Researcher: The target is a MinD family ATPase domain protein from Bacillus: MEYTTTCNLELSERFDYVTIDLEKQFFCIDVVNLQSNTAVLKISINLEKDETMVEGNIIQYDTLYIDTLLQGLKCIAQTCIDRNLRNQEELFAFLEEN

The starting nanobody is: QVQLVESGGGMVQPGGSLRLSCAASGFTISNNIMSWVRRAPGKGPEWVSDISWDRGYTYYADSVKGRFTISRDNAKNTLYLQMNSLKPEDTALYYCVKIHFFRRGYHASWGQGTQVTVSS

Backbone model:
Amino acid sequence: MEYTTTCNLELSERFDYVTIDLEKQFFCIDVVNLQSNTAVLKISINLEKDETMVEGNIIQYDTLYIDTLLQGLKCIAQTCIDRNLRNQEELFAFLEEN
Amino acid sequence: QVQLVESGGGMVQPGGSLRLSCAASGFTISNNIMSWVRRAPGKGPEWVSDISWDRGYTYYADSVKGRFTISRDNAKNTLYLQMNSLKPEDTALYYCVKIHFFRRGYHASWGQGTQVTVSS
Repeated sequence: MEYTTTCNLELSERFDYVTIDLEKQFFCIDVVNLQSNTAVLKISINLEKDETMVEGNIIQYDTLYIDTLLQGLKCIAQTCIDRNLRNQEELFAFLEEN
Repeated sequence: QVQLVESGGGMVQPGGSLRLSCAASGFTISNNIMSWVRRAPGKGPEWVSDISWDRGYTYYADSVKGRFTISRDNAKNTLYLQMNSLKPEDTALYYCVKIHFFRRGYHASWGQGTQVTVSS
């Protein structure tokens, strides 16, 4: 039987890239709930040390979702370094074109 | 509509090899982070590998480094996972995952998976 089901996991949240520090290879991302306008997760990525920290109540999220989000954000962070994207607006412009 | 169809799973002895394929339609795989995730019976999902849309950088979980290779063929819009030196603990349902970041958010889609069984 062919599999035809597609899952869409777009959340009612937005990502605020509050720190993009290319020199330190350090990135902070807030996951913000759109209804309350409050950060529900705060994610820190240090690519130089290969360290990732998540603050907030991660139990409410599916483990697969959290794992793929964190790995995806590492890819975004590396792209910022490779493309010299120094702030959120430069990152957003790059994402819209690519 | 986005569609992901995994194939290439099967039964293999420890030490053997398999190559998984994921045929994608409704989107261009080179514009997305593409991922392999697996789920063993009775366990939660485990991330296996990513390939980045930008320059094709690859990432691997520690448990598969050196044994698995993720790749893609953009002309065929197909993602691959070459699995070598397979172990019984690699037994799982393997999913192909599309990941896309846009300025305000994050979108993920996945298929139904392909079964890999490693046993004597």

Modeller: Every structure and outcome here is a computed prediction, not a laboratory measurement.

Researcher: Numbering sequentially along each chain, is the nanobody variant Asp54→Glu/Arg103→Lys/His107→Gly predicted to be the better binder?

Modeller: No, predicted worse. In the starting binder, Asp54 in CDR2 forms a salt bridge with target Arg83. In CDR3, Arg103 pairs with target Glu89 and Glu96, and His107 hydrogen-bonds to target Asn8. Both charges survive, but their reach changes, and glycine removes a side chain altogether. The variant has no reliable placement, and no single mutation can be blamed.

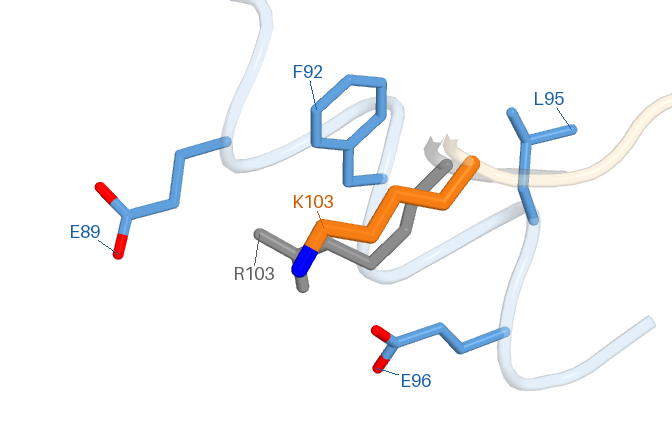
Arg103→Lys, with the old side chain gray, the new one orange, and target Glu89, Phe92, Leu95 and Glu96 blue. Here and below, any dashes link polar atoms that lie close in one sampled model; the text goes by what most predictions agree on, which may be fewer bonds.

Researcher: Does Tyr57→Arg/Tyr106→Pro/His107→Thr improve the predicted affinity?

Modeller: No, predicted affinity drops. Binder Tyr57 lies against target Gln78 and hydrogen-bonds to Asp82, while binder Tyr106 nestles among target Phe15, Tyr65 and Leu69 and hydrogen-bonds to Thr68. Both rings go, along with the histidine, and proline may constrain CDR3. The new contacts are too uncertain to separate these effects.

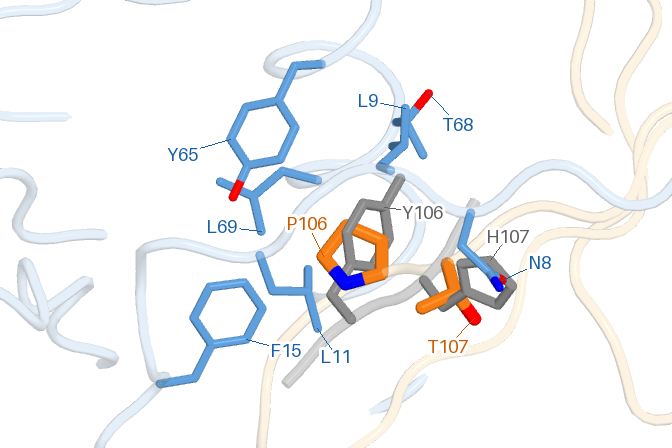
Tyr106→Pro/His107→Thr beside target Asn8, Phe15, Tyr65, Thr68 and Leu69.

Researcher: Does Trp53→Thr tend to improve or spoil modelled binding?

Modeller: It seems to do neither, so the parent sequence stays. The CDR2 tryptophan covers target Ile76, Phe94 and Leu95; threonine instead hydrogen-bonds to target Thr79. Meanwhile binder Ile33 reaches target Ile76, and binder Arg55 gains a salt bridge with target Asp82. These gains may offset the lost hydrophobic cover.

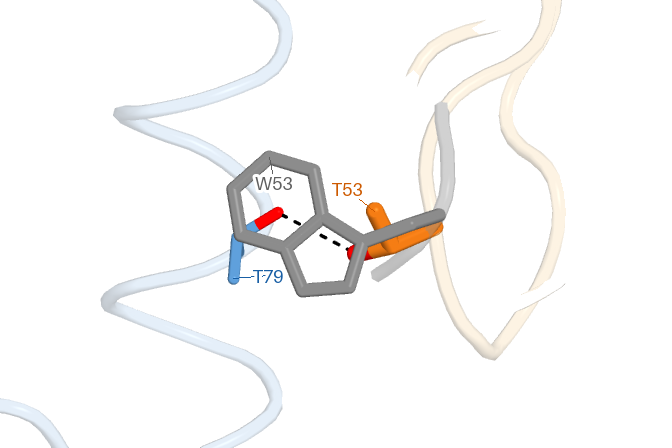
Trp53→Thr near target Thr79, with the old binder overlaid on the new pose.

Researcher: Does Tyr57→Arg/Arg103→Leu compromise predicted binding relative to the parent sequence?

Modeller: Yes, it compromises it. Leucine cannot replace the binder's salt bridges to target Glu89 and Glu96. Arginine at binder position 57 could in principle pair with target Asp82, but no dependable structure supports that, and it costs the tyrosine ring.

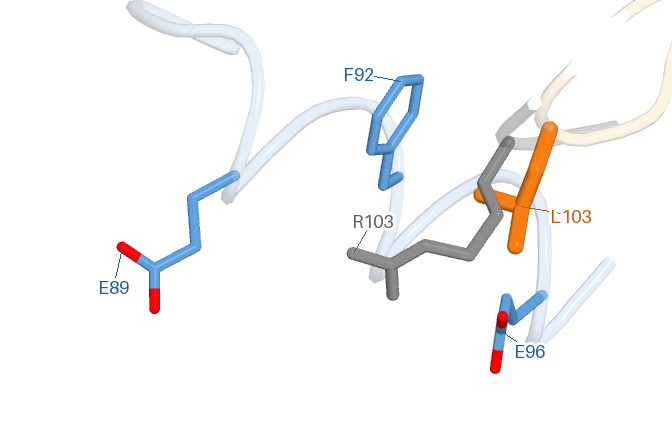
Arg103→Leu with target Glu89, Phe92 and Glu96.

Researcher: Choose one label for Arg103→His: beneficial, detrimental or neutral.

Modeller: Detrimental, by prediction. This trial isolates binder Arg103, which rests against target Phe92 while reaching the glutamates. Histidine is shorter and mostly uncharged. Its placement is unresolved, but I infer that the site favors a long, positive side chain.

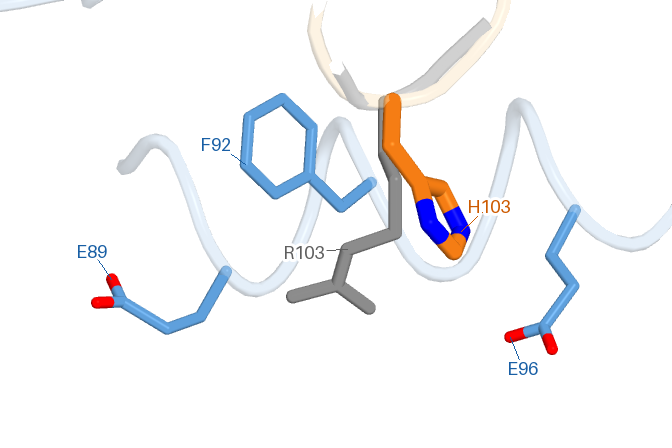
Arg103→His with target Glu89, Phe92 and Glu96.

Researcher: Is the Gly105→Leu variant predicted to be the better binder?

Modeller: No, predicted worse. This CDR3 glycine only grazes target Phe15, and the variant has no clear pose, so contacts don't explain the result. The loop may need glycine's small size or backbone freedom.

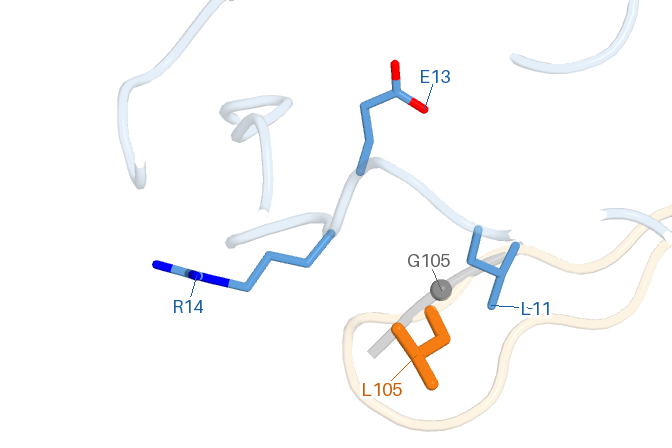
Gly105→Leu near target Leu11, Glu13 and Arg14.

Researcher: Does Asp54→Asn/Tyr106→Asn improve the computed affinity?

Modeller: No, computed affinity drops sharply. Binder position 54 loses the charge that pairs with target Arg83, and position 106 trades its ring against target Phe15, Tyr65 and Leu69 for a small polar amide. Either loss could matter; the new arrangement is uncertain.

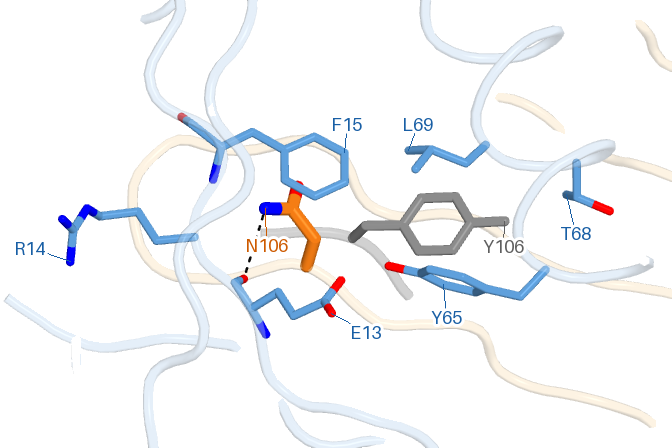
Tyr106→Asn with target Glu13, Arg14, Phe15, Tyr65, Thr68 and Leu69.

Researcher: Does Ile33→Leu/Tyr106→Ser tend to improve or spoil binding?

Modeller: It tends to spoil predicted binding. Ile33 in CDR1 sits against Gly72 and Cys75 on a target helix, where leucine's different branching might fit less well. Serine is also too small to cover the tyrosine's hydrophobic patch. Without a trustworthy pose, both explanations remain inferences.

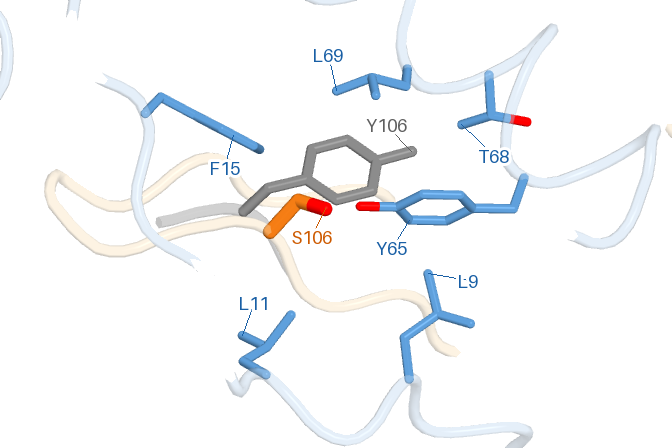
Tyr106→Ser with target Leu9, Leu11, Phe15, Tyr65, Thr68 and Leu69.

Researcher: Does Arg104→Tyr compromise binding relative to the parent sequence?

Modeller: No, it's a predicted improvement, and becomes the parent sequence. Binder Arg104 sits close to target Arg14, positive beside positive. Tyrosine instead lies against target Arg14 and Phe92, and its backbone hydrogen-bonds to that of target Phe15. Relieving repulsion while adding ring contacts probably helps CDR3 settle against this strand.

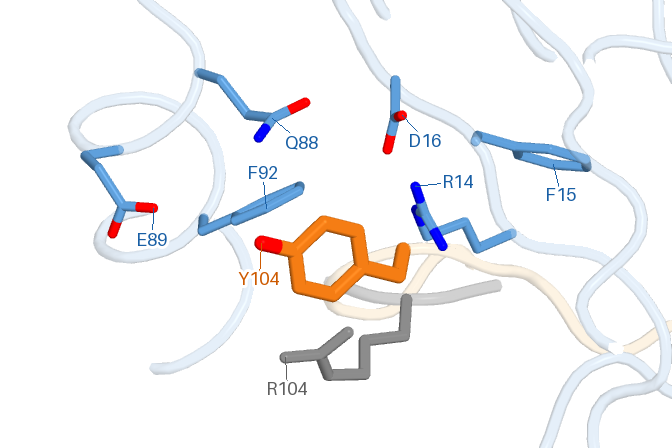
Arg104→Tyr among target Arg14, Phe15, Asp16 and Phe92.

Researcher: Is Ser52→Pro/Tyr57→Gly/Tyr106→Lys beneficial, detrimental or neutral?

Modeller: Strongly detrimental in the prediction, with no settled pose. Binder Ser52 only brushes target Cys75 and Thr79, but proline could distort CDR2. Glycine removes the ring beside target Gln78 and Asp82, and lysine brings a charge to the position facing target Phe15, Tyr65 and Leu69.

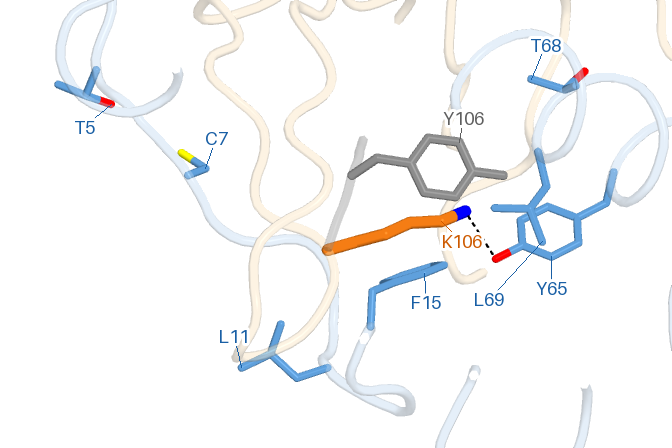
Tyr106→Lys near target Leu11, Phe15, Tyr65, Thr68 and Leu69.

Researcher: Is the Arg103→Trp variant predicted to be the better binder?

Modeller: No, predicted far worse. Tryptophan might seem a good partner for target Phe92, but it cannot form arginine's salt bridges with target Glu89 and Glu96. Its own contacts are unclear. Together with the histidine result, this suggests that a ring cannot substitute for charge and reach here.

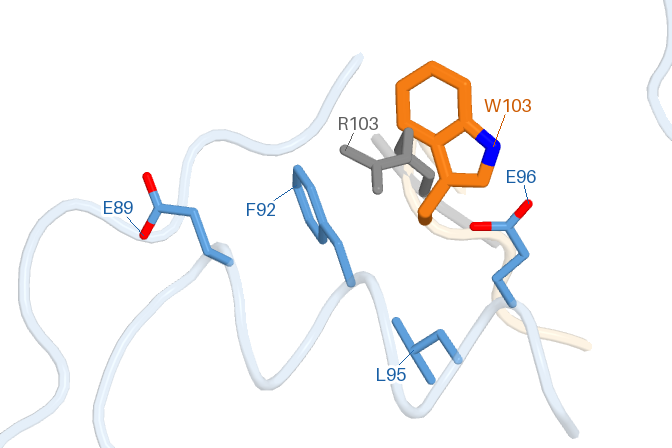
Arg103→Trp with target Glu89, Phe92, Leu95 and Glu96.

Researcher: Does Ser52→Trp/Tyr104→Met/Ala108→Asn improve the expected affinity?

Modeller: No, expected affinity falls steeply. Methionine removes the binder's ring against target Arg14 and Phe92, and tryptophan may crowd the target helix around Cys75 and Thr79. Binder Ala108 has only a glancing contact with target Thr5 to lose. The variant cannot be placed reliably, so the cause stays open.

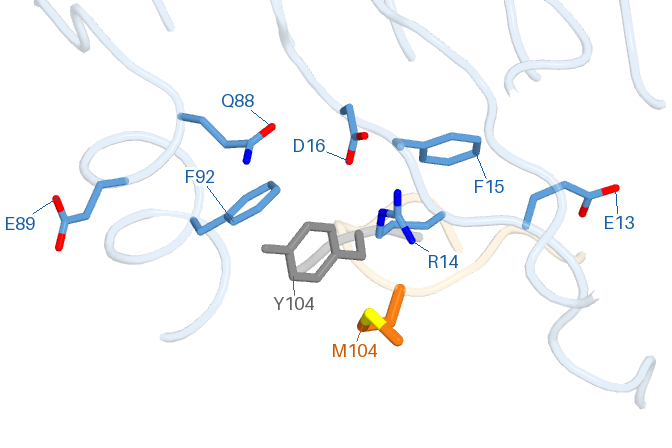
Tyr104→Met among target Glu13, Arg14, Phe15, Asp16 and Phe92.

Researcher: Does Tyr104→His/Ala108→Glu tend to improve or spoil binding?

Modeller: It tends to improve modelled binding, and both mutations carry forward. Binder His104 keeps tyrosine's contacts and adds hydrogen bonds to target Asp16 and the Phe15 backbone. Binder Glu108 meets target Leu9, with a hydrogen bond between their backbones, although binder Phe101 loses touch with target Phe15. The added polar contacts may explain the gain, but neither mutation earns the credit alone.

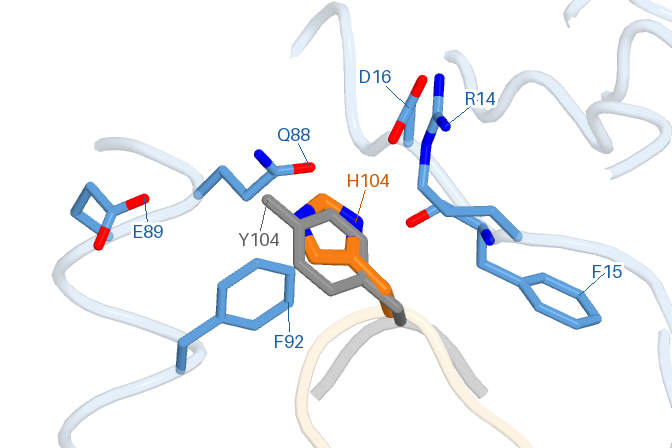
Tyr104→His among target Arg14, Phe15, Asp16 and Phe92.

Researcher: Does Phe102→Thr/Tyr106→Phe/His107→Thr compromise binding relative to the parent sequence?

Modeller: No, it's a predicted improvement, and this becomes the parent sequence. Binder position 102 swaps faint contact with target Phe92 and Leu95 for faint contact with Phe15. The ring at binder position 106 keeps target Tyr65 and Leu69, leaves Leu11 and Phe15, and gains Thr68. Binder Thr107 gives up histidine's hydrogen bond to target Asn8 and finds no lasting partner.

The pose also shifts: binder Trp47, Trp53 and Phe101 gain target Asp67, Cys75 and Phe15, respectively. Binder Asp54 moves clear of the like-charged target Asp82, while binder Arg103 loses target Glu89 and binder His104 loses target Arg14. The benefit may lie in the overall fit.

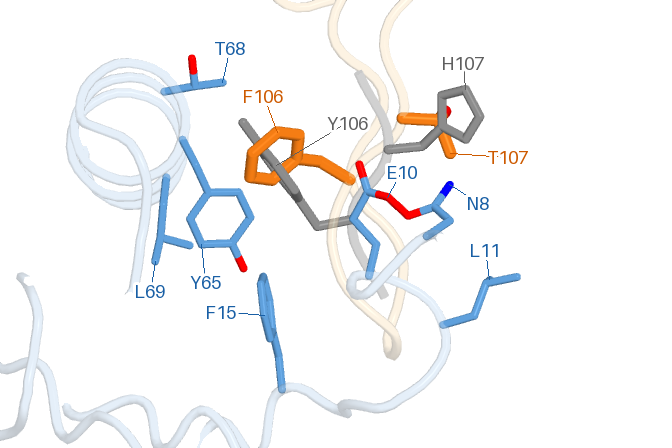
Tyr106→Phe/His107→Thr beside target Asn8, Leu11, Phe15, Tyr65, Thr68 and Leu69.

Researcher: Which label fits Asp54→Trp/Phe106→Val: beneficial, detrimental or neutral?

Modeller: Detrimental, by a wide predicted margin. Tryptophan cannot keep the binder's salt bridge to target Arg83, and valine offers less surface to target Tyr65, Thr68 and Leu69. No convincing pose emerges to show what replaces those contacts.

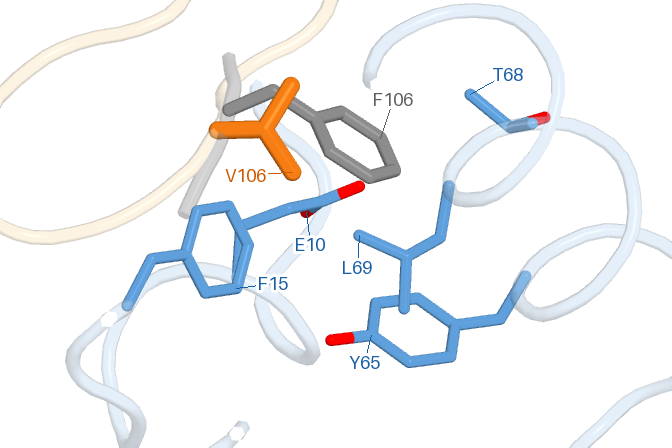
Phe106→Val near target Glu10, Phe15, Tyr65, Thr68 and Leu69.

Researcher: Is Phe106→Val alone predicted to give the better binder?

Modeller: No, predicted far worse. Valine contacts target Phe15 in place of Tyr65, Thr68 and Leu69. The binder shifts, its Trp47 leaving target Asp67 and its His104 losing a hydrogen bond to the target Glu13 backbone. This mutation suffices for a large loss, probably because a short, branched side chain cannot span the helix surface as a ring does.

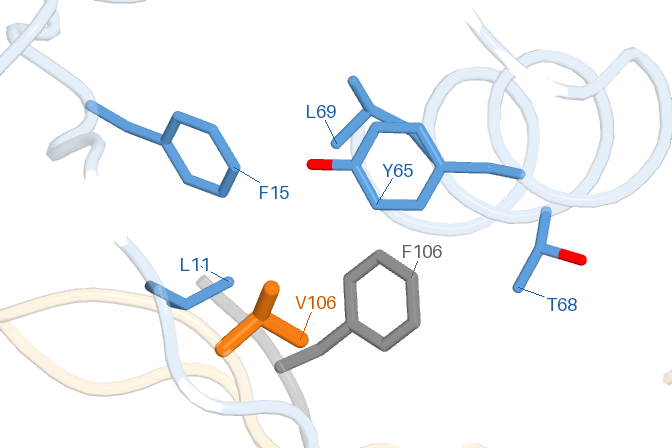
Phe106→Val near target Leu11, Phe15, Tyr65, Thr68 and Leu69.

Researcher: Does Tyr59→Arg/Phe101→Leu/Glu108→Asn improve the predicted affinity?

Modeller: No, predicted affinity drops heavily. Binder Phe101 sits among target Phe15, Leu69, Gly72, Leu73, Ile76 and Leu95, a site leucine may underfill. Binder Tyr59 rests on target Lys74 and Cys75, where arginine could be repelled by the lysine. Binder Glu108 now only skims target Thr68. The variant's pose is uncertain, and the effects cannot be separated.

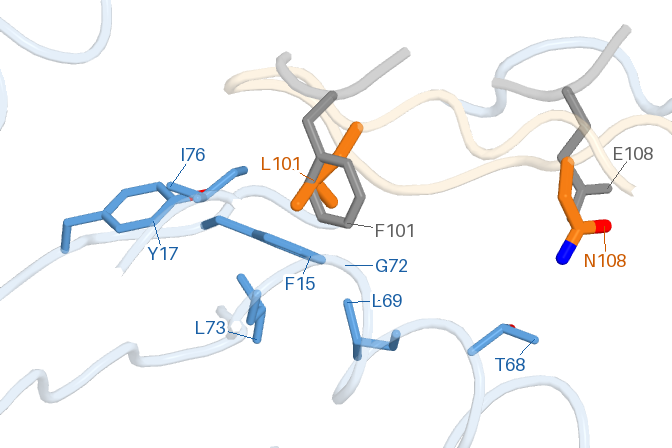
Phe101→Leu/Glu108→Asn with target Phe15, Thr68, Leu69, Gly72, Leu73 and Ile76.

Researcher: Does His104→Tyr tend to improve or spoil modelled binding?

Modeller: It seems to do neither, so histidine stays. The binder exchanges a hydrogen bond to the target Glu13 backbone for contact with target Arg14. Either ring appears acceptable here. That hints that binder Glu108 contributes to the earlier paired gain, though the sequence and pose now differ.

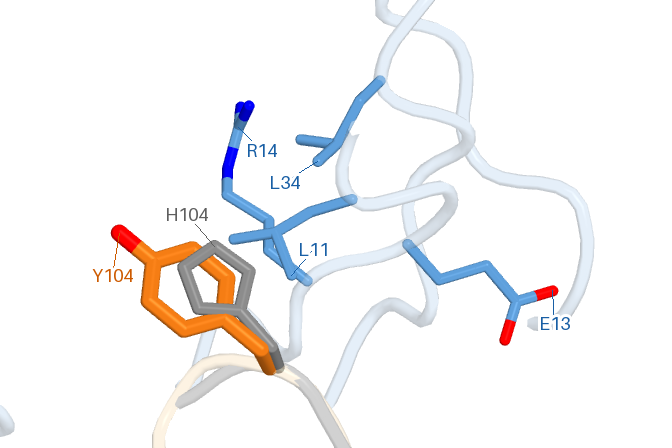
His104→Tyr near target Leu11, Glu13, Arg14 and Leu34.

Researcher: Which design ranks best overall?

Modeller: The one carrying Phe102→Thr/Arg104→His/Tyr106→Phe/His107→Thr/Ala108→Glu, all in CDR3. It is predicted to be far better than the start, with a confidently modelled interface.

Its sequence is: QVQLVESGGGMVQPGGSLRLSCAASGFTISNNIMSWVRRAPGKGPEWVSDISWDRGYTYYADSVKGRFTISRDNAKNTLYLQMNSLKPEDTALYYCVKIHFTRHGFTESWGQGTQVTVSS

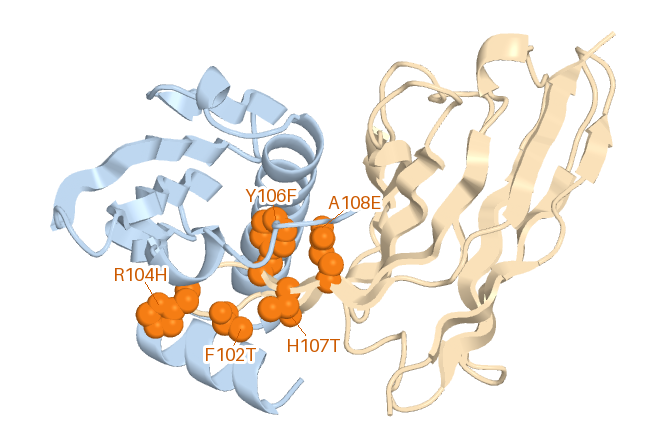
The whole final complex, with the target pale blue, the binder pale orange and side chains that differ from the start as orange spheres.

Researcher: What does this target want from a binder?

Modeller: The predictions most clearly favor three features of CDR3. Position 103 suits arginine, reaching target Phe92 and Glu96. Position 104 suits histidine or tyrosine beside the target strand around Arg14. Position 106 suits an aromatic ring against target Tyr65 and Leu69.

The best design also seats its Phe101 in the hydrophobic site around target Leu73 and Ile76. Along that helix, binder Asp54 pairs with target Arg83, binder Arg55 and Tyr57 engage target Asp82, and binder Ile33 and Tyr59 meet target Cys75. The binder's framework residues Val37, Pro45 and Trp110 gather around target Leu64. None of these is tested singly, so their preferences are less certain. Binder position 53 accepts either tryptophan or threonine.

In the binder, the predictions argue against replacing Arg103, putting arginine at 104, giving Gly105 a bulky side chain such as leucine, or removing the ring at 106.